User: What surface of this phage tail spike protein does the nanobody cover?

Target: RQEIEWIASYLADITTAKPYAPGKFEKKTTSEALKDVLSDTGWEVSEQTEYDGLRTTSWTSYQTRYEVLKQLCTTYKMVLDFYIELSSNTVKGRYVVLK

Starting nanobody: QVQLVESGGGLVQAGGSLRLSCAASGSDFDYSIMGWYRQAPGKERELVAAITPRGKTNYADSVKGRFTISRDNAKNTVYLQMNSLKPEDTAVYYCNFLAVYRSGRTYSADMYWGKGTPVTVSS

Here is the predicted structure of the unmutated complex.
């Protein structure tokens, strides 16, 4: 099974996950905010994710998980990427990096 | 840059059917995940259905067995066949498109929304 088919299926786990009600992240590191957004999606925070202090961001309307991920890019002035780790024909992990 | 154009909404009696279409244009992406969301007045936007490039589907429990999502990859178009419509299906239906780009060993993605097409189901 090609890696692209896995990526598309796994990204759907983020886009179809329970959305956020209006809210905020207050004084969070990149990894803390990512861990919250990725909860129950099967995606993990990559250890390549960079630290850039504590930051606060908020949203005033319902947001998909993916929209909040993109807001984190703006908040931390970082780029968002996705990758999976494979072992033979088995997905070992799926990771989100913000750096 | 991706632009989405929805069509097929309207007024229909309960028990009736509608077919929504959404065409994506201006694409410069490797893959996409397409879907439909809906929002009724005073309610949160909710997922209706999503479909992957190879046709794997995901449906909200409230529409399973009544709605069918499909895609035509040659036309970059997603469809939602809505059967056995109920008044609670009344909402604005939004096309949703996640464009996926390969960048070396990683991937990035951008999300796009249509302007919405209203559906009213009268009793």

Model: It covers a helical face of the target from I4 to T16, a patch around Y66 and K70, and a strand around F82. Numbering is sequential along each chain. All structures and binding effects here come from computation, not measurement. Each mutant is compared with the parent, the best design so far.

User: What's the likely effect of Y31I, I33W, T52L and D110Q together?

Model: A loss in binding is predicted. Binder W33 reaches target T15 and T16 but leaves A8 and L11, and Q110 gives up the salt bridge to target K70. I31 adds contact with target E5, and L52 with target S9. No single substitution can be blamed.

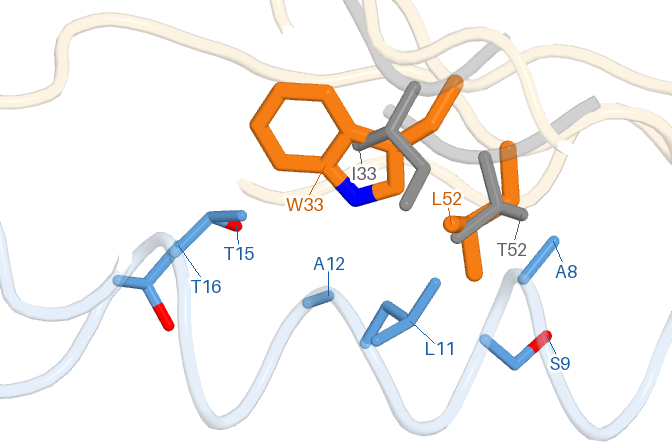
I33W and T52L beside target A8, S9, L11, A12, T15 and T16, with old side chains gray, new ones orange and target residues blue. Dashes in these pictures mark polar contacts in a single prediction; only those that persist from model to model count as bonds in the text.

User: Is N58K likely to strengthen binding?

Model: Yes, likely. Asparagine only grazes target T16, whereas the longer lysine lies against it and forms hydrogen bonds, including to its backbone. This mutant becomes the parent.

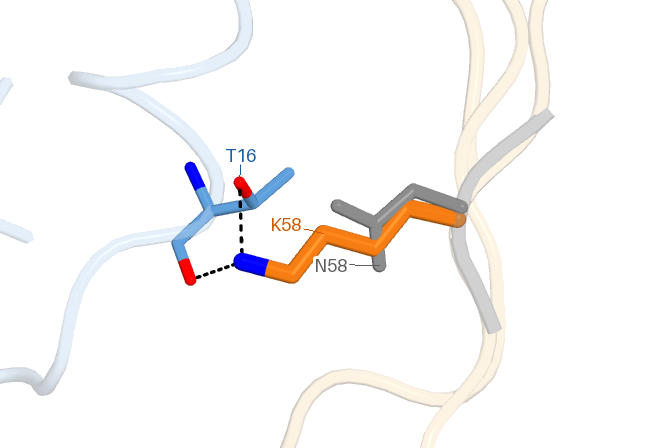
N58K beside target T16.

User: Is I33V tolerated without loss of affinity?

Model: Yes, and predicted affinity even improves, so it is kept. Both side chains touch target A8 and A12, but binder V100 now meets target I4 and A8. The smaller valine may let its neighbors settle closer.

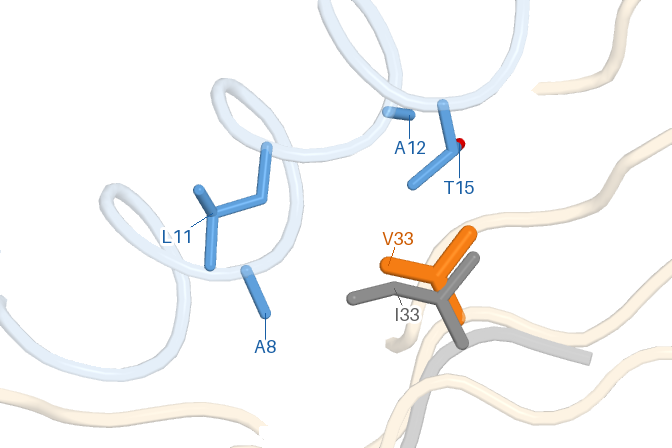
I33V beside target A8, L11, A12 and T15.

User: What happens to affinity with L98D?

Model: Predicted affinity falls sharply. Leucine nestles against target L11, T15 and Y66, while aspartate hardly reaches them, and binder V100, M111 and W113 also lose contacts. Burying a charge in this largely nonpolar patch is probably costly.

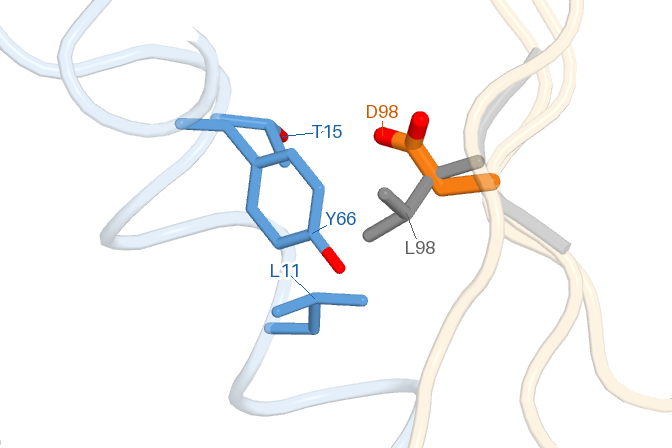
L98D beside target L11, T15 and Y66.

User: Is binding worse or better with S103R?

Model: Neither; it is predicted to be about the same, so the parent stays. Arginine forms a salt bridge with target D81, which serine only brushes. The cost of desolvating and ordering it may cancel the gain.

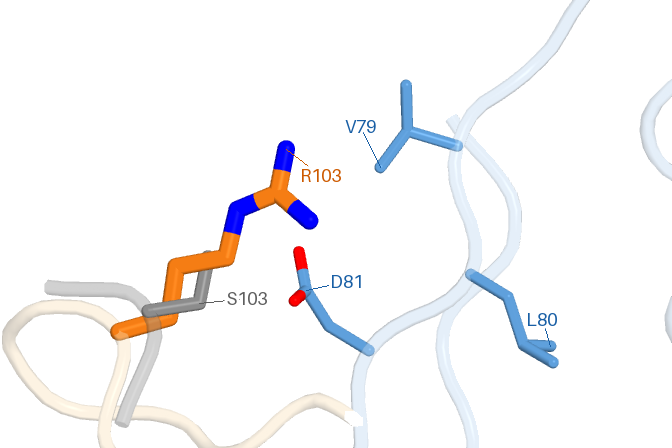
S103R beside target V79, L80 and D81.

User: What's the likely effect of A109F?

Model: It is predicted to weaken binding. The ring reaches target L11 and F82, but this position's backbone hydrogen bond to target Y66 disappears and the nanobody shifts. The extra bulk apparently does not fit the original arrangement.

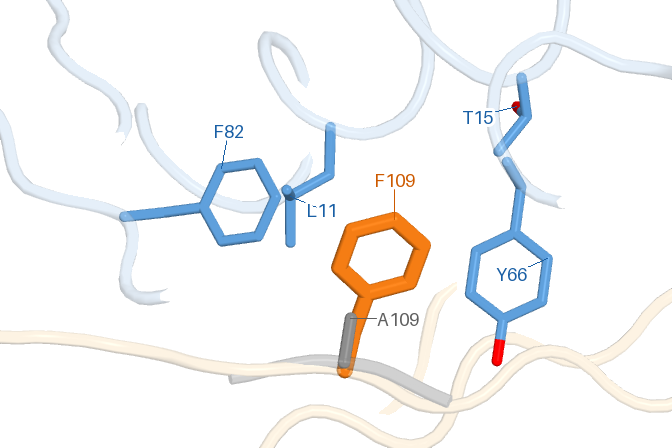
A109F beside target L11, T15, Y66 and F82.

User: Are Y31Q, P53L, R54Y and M111V together likely to strengthen binding?

Model: No, they probably weaken it greatly. Binder L53 loses proline's contact with target A8, V111 no longer reaches target T15, and binder Y37 loses its hydrogen bond there. New contacts, including Q31 with target A8 and Y54 with target R1 and E5, do not compensate.

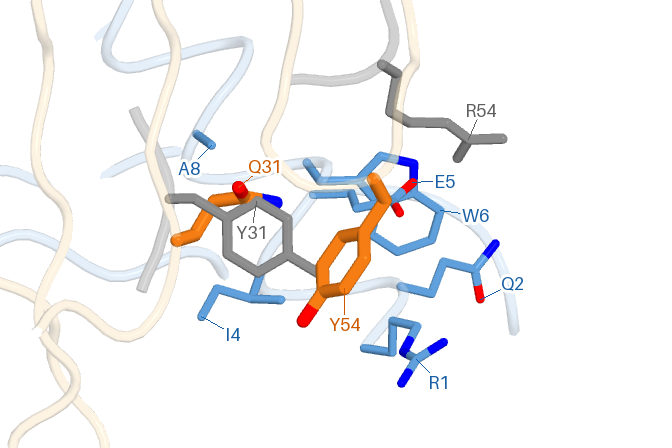
Y31Q and R54Y beside target R1, Q2, I4, E5, W6 and A8.

User: Is L98Y tolerated without loss of affinity?

Model: No, predicted affinity drops. Tyrosine still touches target L11, T15 and Y66, but binder V100 loses target L11, M111 loses target T15, and D110 loses its salt bridge. The larger ring may displace its neighbors.

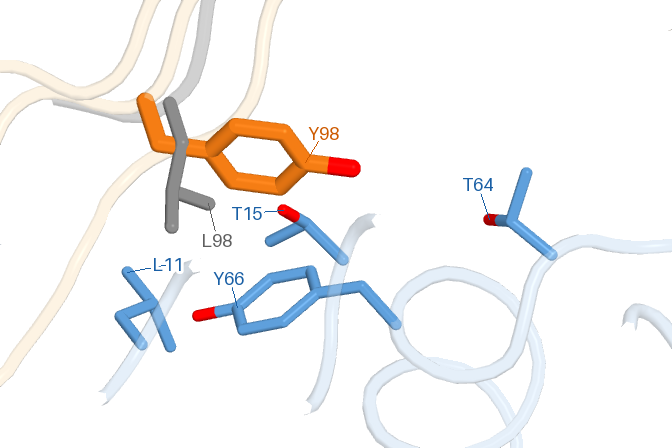
L98Y beside target L11, T15, T64 and Y66.

User: What happens to affinity when K58N is introduced?

Model: Computed affinity holds steady, and the parent keeps K58. Asparagine touches target T16 without lysine's hydrogen bonds. Since this reverses an earlier gain at no clear cost, those bonds seem dispensable in this parent.

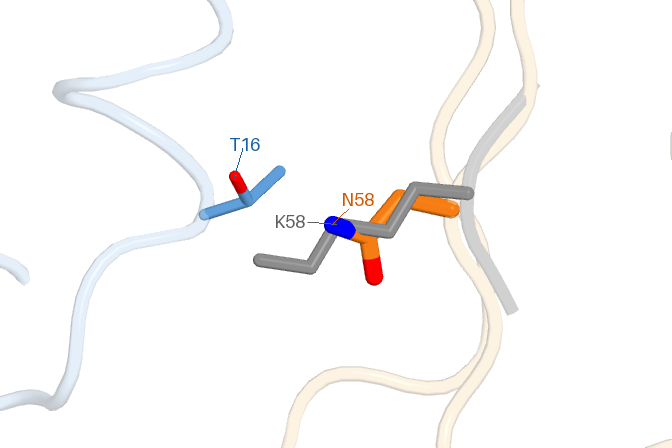
K58N beside target T16.

User: Is binding worse or better with T52D, R54L, T57P and T106G?

Model: Better, by prediction, and all four pass into the parent. Binder D52 adds a hydrogen bond to target S9, and L54 rests against target R1 and E5, where arginine made only glancing contact. Position 57 stays off the interface, and G106 largely lets go of target D81 and Y83. Binder Y107 moves its backbone hydrogen bond from target F82 to D81. The credit cannot be assigned to any one substitution.

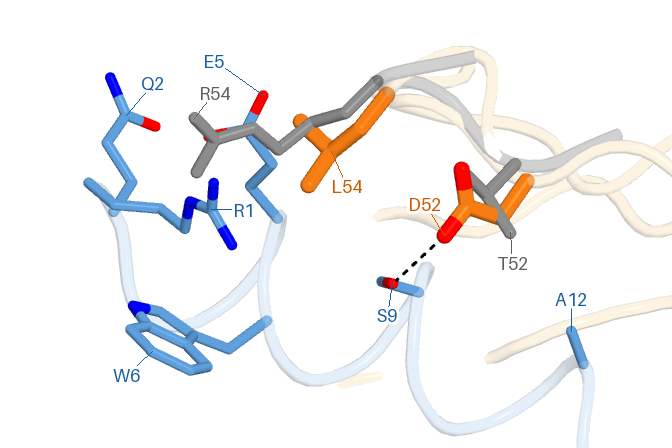
R54L and T52D beside target R1, Q2, E5, W6, S9 and A12.

User: What's the likely effect of L98N?

Model: A large loss in binding is expected. Asparagine keeps target T15 but loses L11 and Y66. As it is neutral, the trouble with aspartate probably involves missing hydrophobic contact and not just charge.

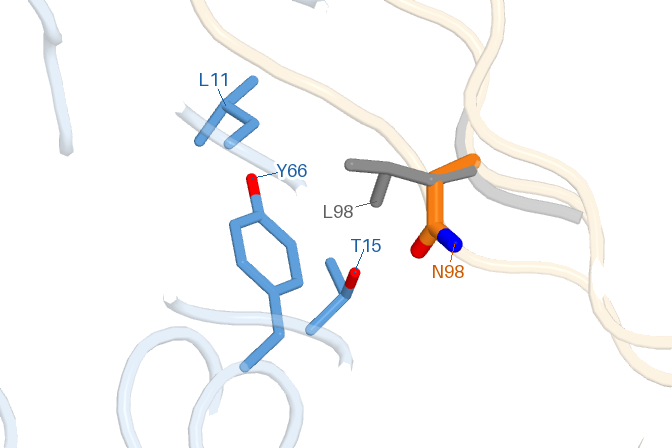
L98N beside target L11, T15 and Y66.

User: Is P53G likely to strengthen binding?

Model: No, it probably weakens it severely. Proline sits against target A8 and S9, while glycine makes no lasting contact. Glycine may also loosen a CDR2 loop that proline holds in shape.

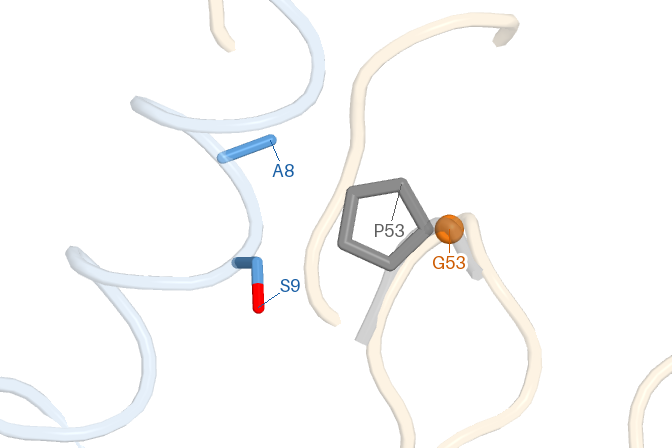
P53G beside target A8 and S9.

User: Is D52Y tolerated without loss of affinity?

Model: No, modelled affinity declines. Tyrosine trades the hydrogen bond to target S9 for one to D13 and contact with A12, while binder V100 loses target I4. A short side chain seems to fit better here.

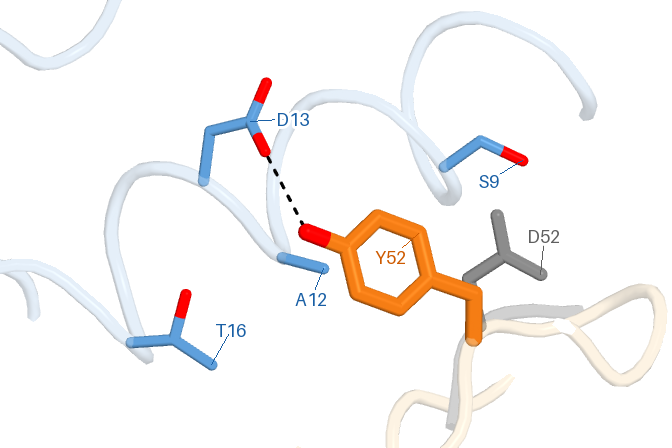
D52Y beside target S9, A12, D13 and T16.

User: What happens to affinity with L98I?

Model: It is predicted to fall steeply. Isoleucine retains target T15 but loses L11 and Y66. It matches leucine in size and is also hydrophobic, but branches nearer the backbone, so shape appears to matter too.

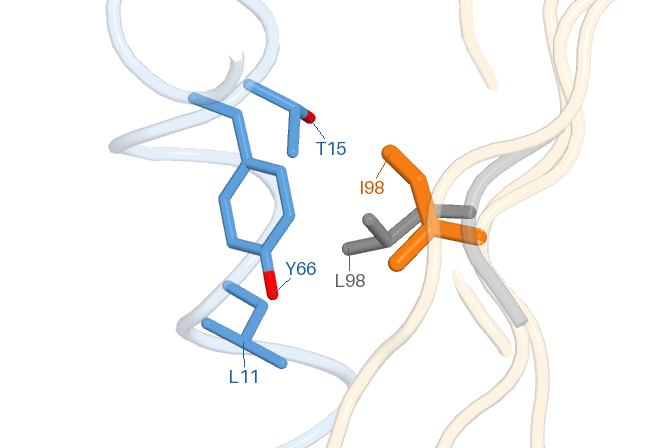
L98I beside target L11, T15 and Y66.

User: Is binding worse or better with D110W?

Model: It is expected to be worse. Tryptophan lies against target K70 but cannot replace aspartate's salt bridge, suggesting that this lysine is better met by a negative charge.

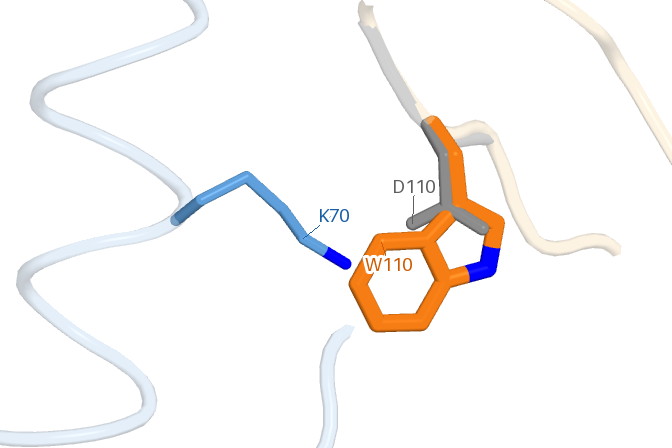
D110W beside target K70.

User: What's the likely effect of Y31F, A50F, D52E and V100L together?

Model: Predicted binding is much weaker. Binder F31 keeps target I4 but loses E5 and A8, and F50 meets target A12 as binder V33 loses it. E52 and L100 keep their predecessors' partners. Crowding is plausible, though individual effects cannot be separated.

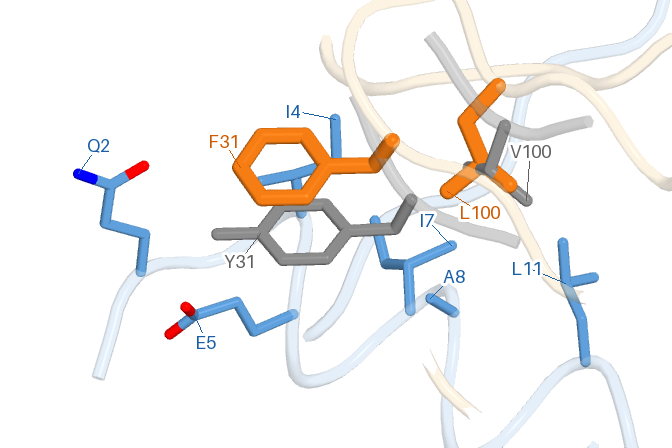
V100L and Y31F beside target Q2, I4, E5, I7, A8 and L11.

User: Is L54W likely to strengthen binding?

Model: No, it is probably neutral, so L54 stays. Tryptophan keeps target R1 and E5 and adds W6 and S9, while binder V100 loses target I4. Touching more of the target brings no clear benefit here.

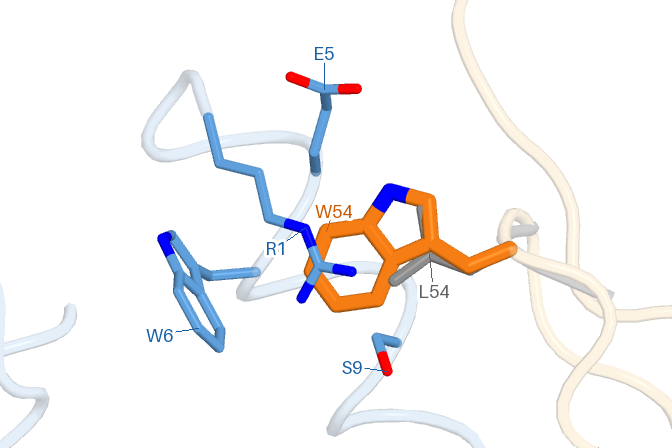
L54W beside target R1, E5, W6 and S9.

User: Are D30F, P53M, K58T and D110W together tolerated without loss of affinity?

Model: No, much of the predicted affinity is lost. Binder F30 touches target I4 as aspartate did, but M53, T58 and W110 all disengage and the nanobody shifts. This fits the earlier losses at binder positions 53 and 110 without isolating either.

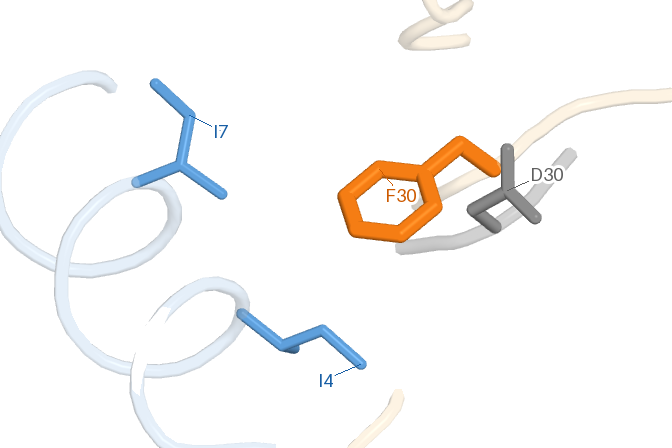
D30F beside target I4 and I7.

User: Which design comes out best, and what does this target want from a binder?

Model: The best carries I33V, T52D, R54L, T57P, N58K and T106G. It is predicted to bind far better than the start, with a confidently modelled interface.

Its sequence: QVQLVESGGGLVQAGGSLRLSCAASGSDFDYSVMGWYRQAPGKERELVAAIDPLGKPKYADSVKGRFTISRDNAKNTVYLQMNSLKPEDTAVYYCNFLAVYRSGRGYSADMYWGKGTPVTVSS

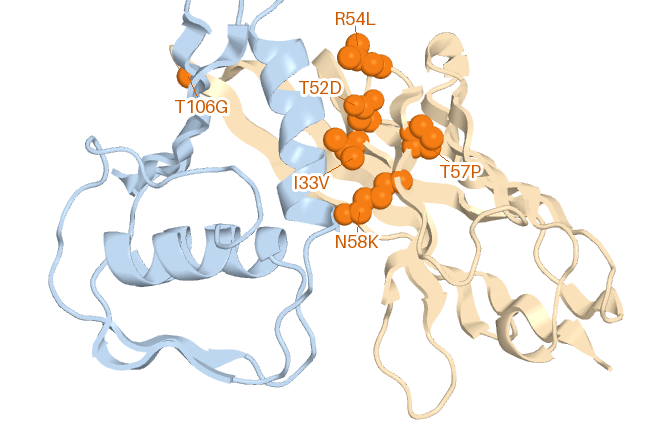
The whole final complex, with the target pale blue, the binder pale orange and side chains that differ from the start as orange spheres.

The predictions favor a closely fitted nonpolar center with polar contacts around it. Binder position 98 wants leucine against target L11, T15 and Y66, position 53 wants proline against target A8 and S9, and position 110 wants a negative charge for target K70. Small side chains suit the binder's 33 and 109, valine and alanine respectively, and a short polar one suits 52, beside target S9. Binder Y31, V100, Y107, M111 and W113 complete much of the modelled interface, though none is varied alone.

There appears to be more freedom at binder 54, 58 and 103, where extra contacts do not reliably help. The predictions argue against polar, aromatic or beta-branched replacements at 98, large rings at 52, 109 and 110, and giving up the proline at 53.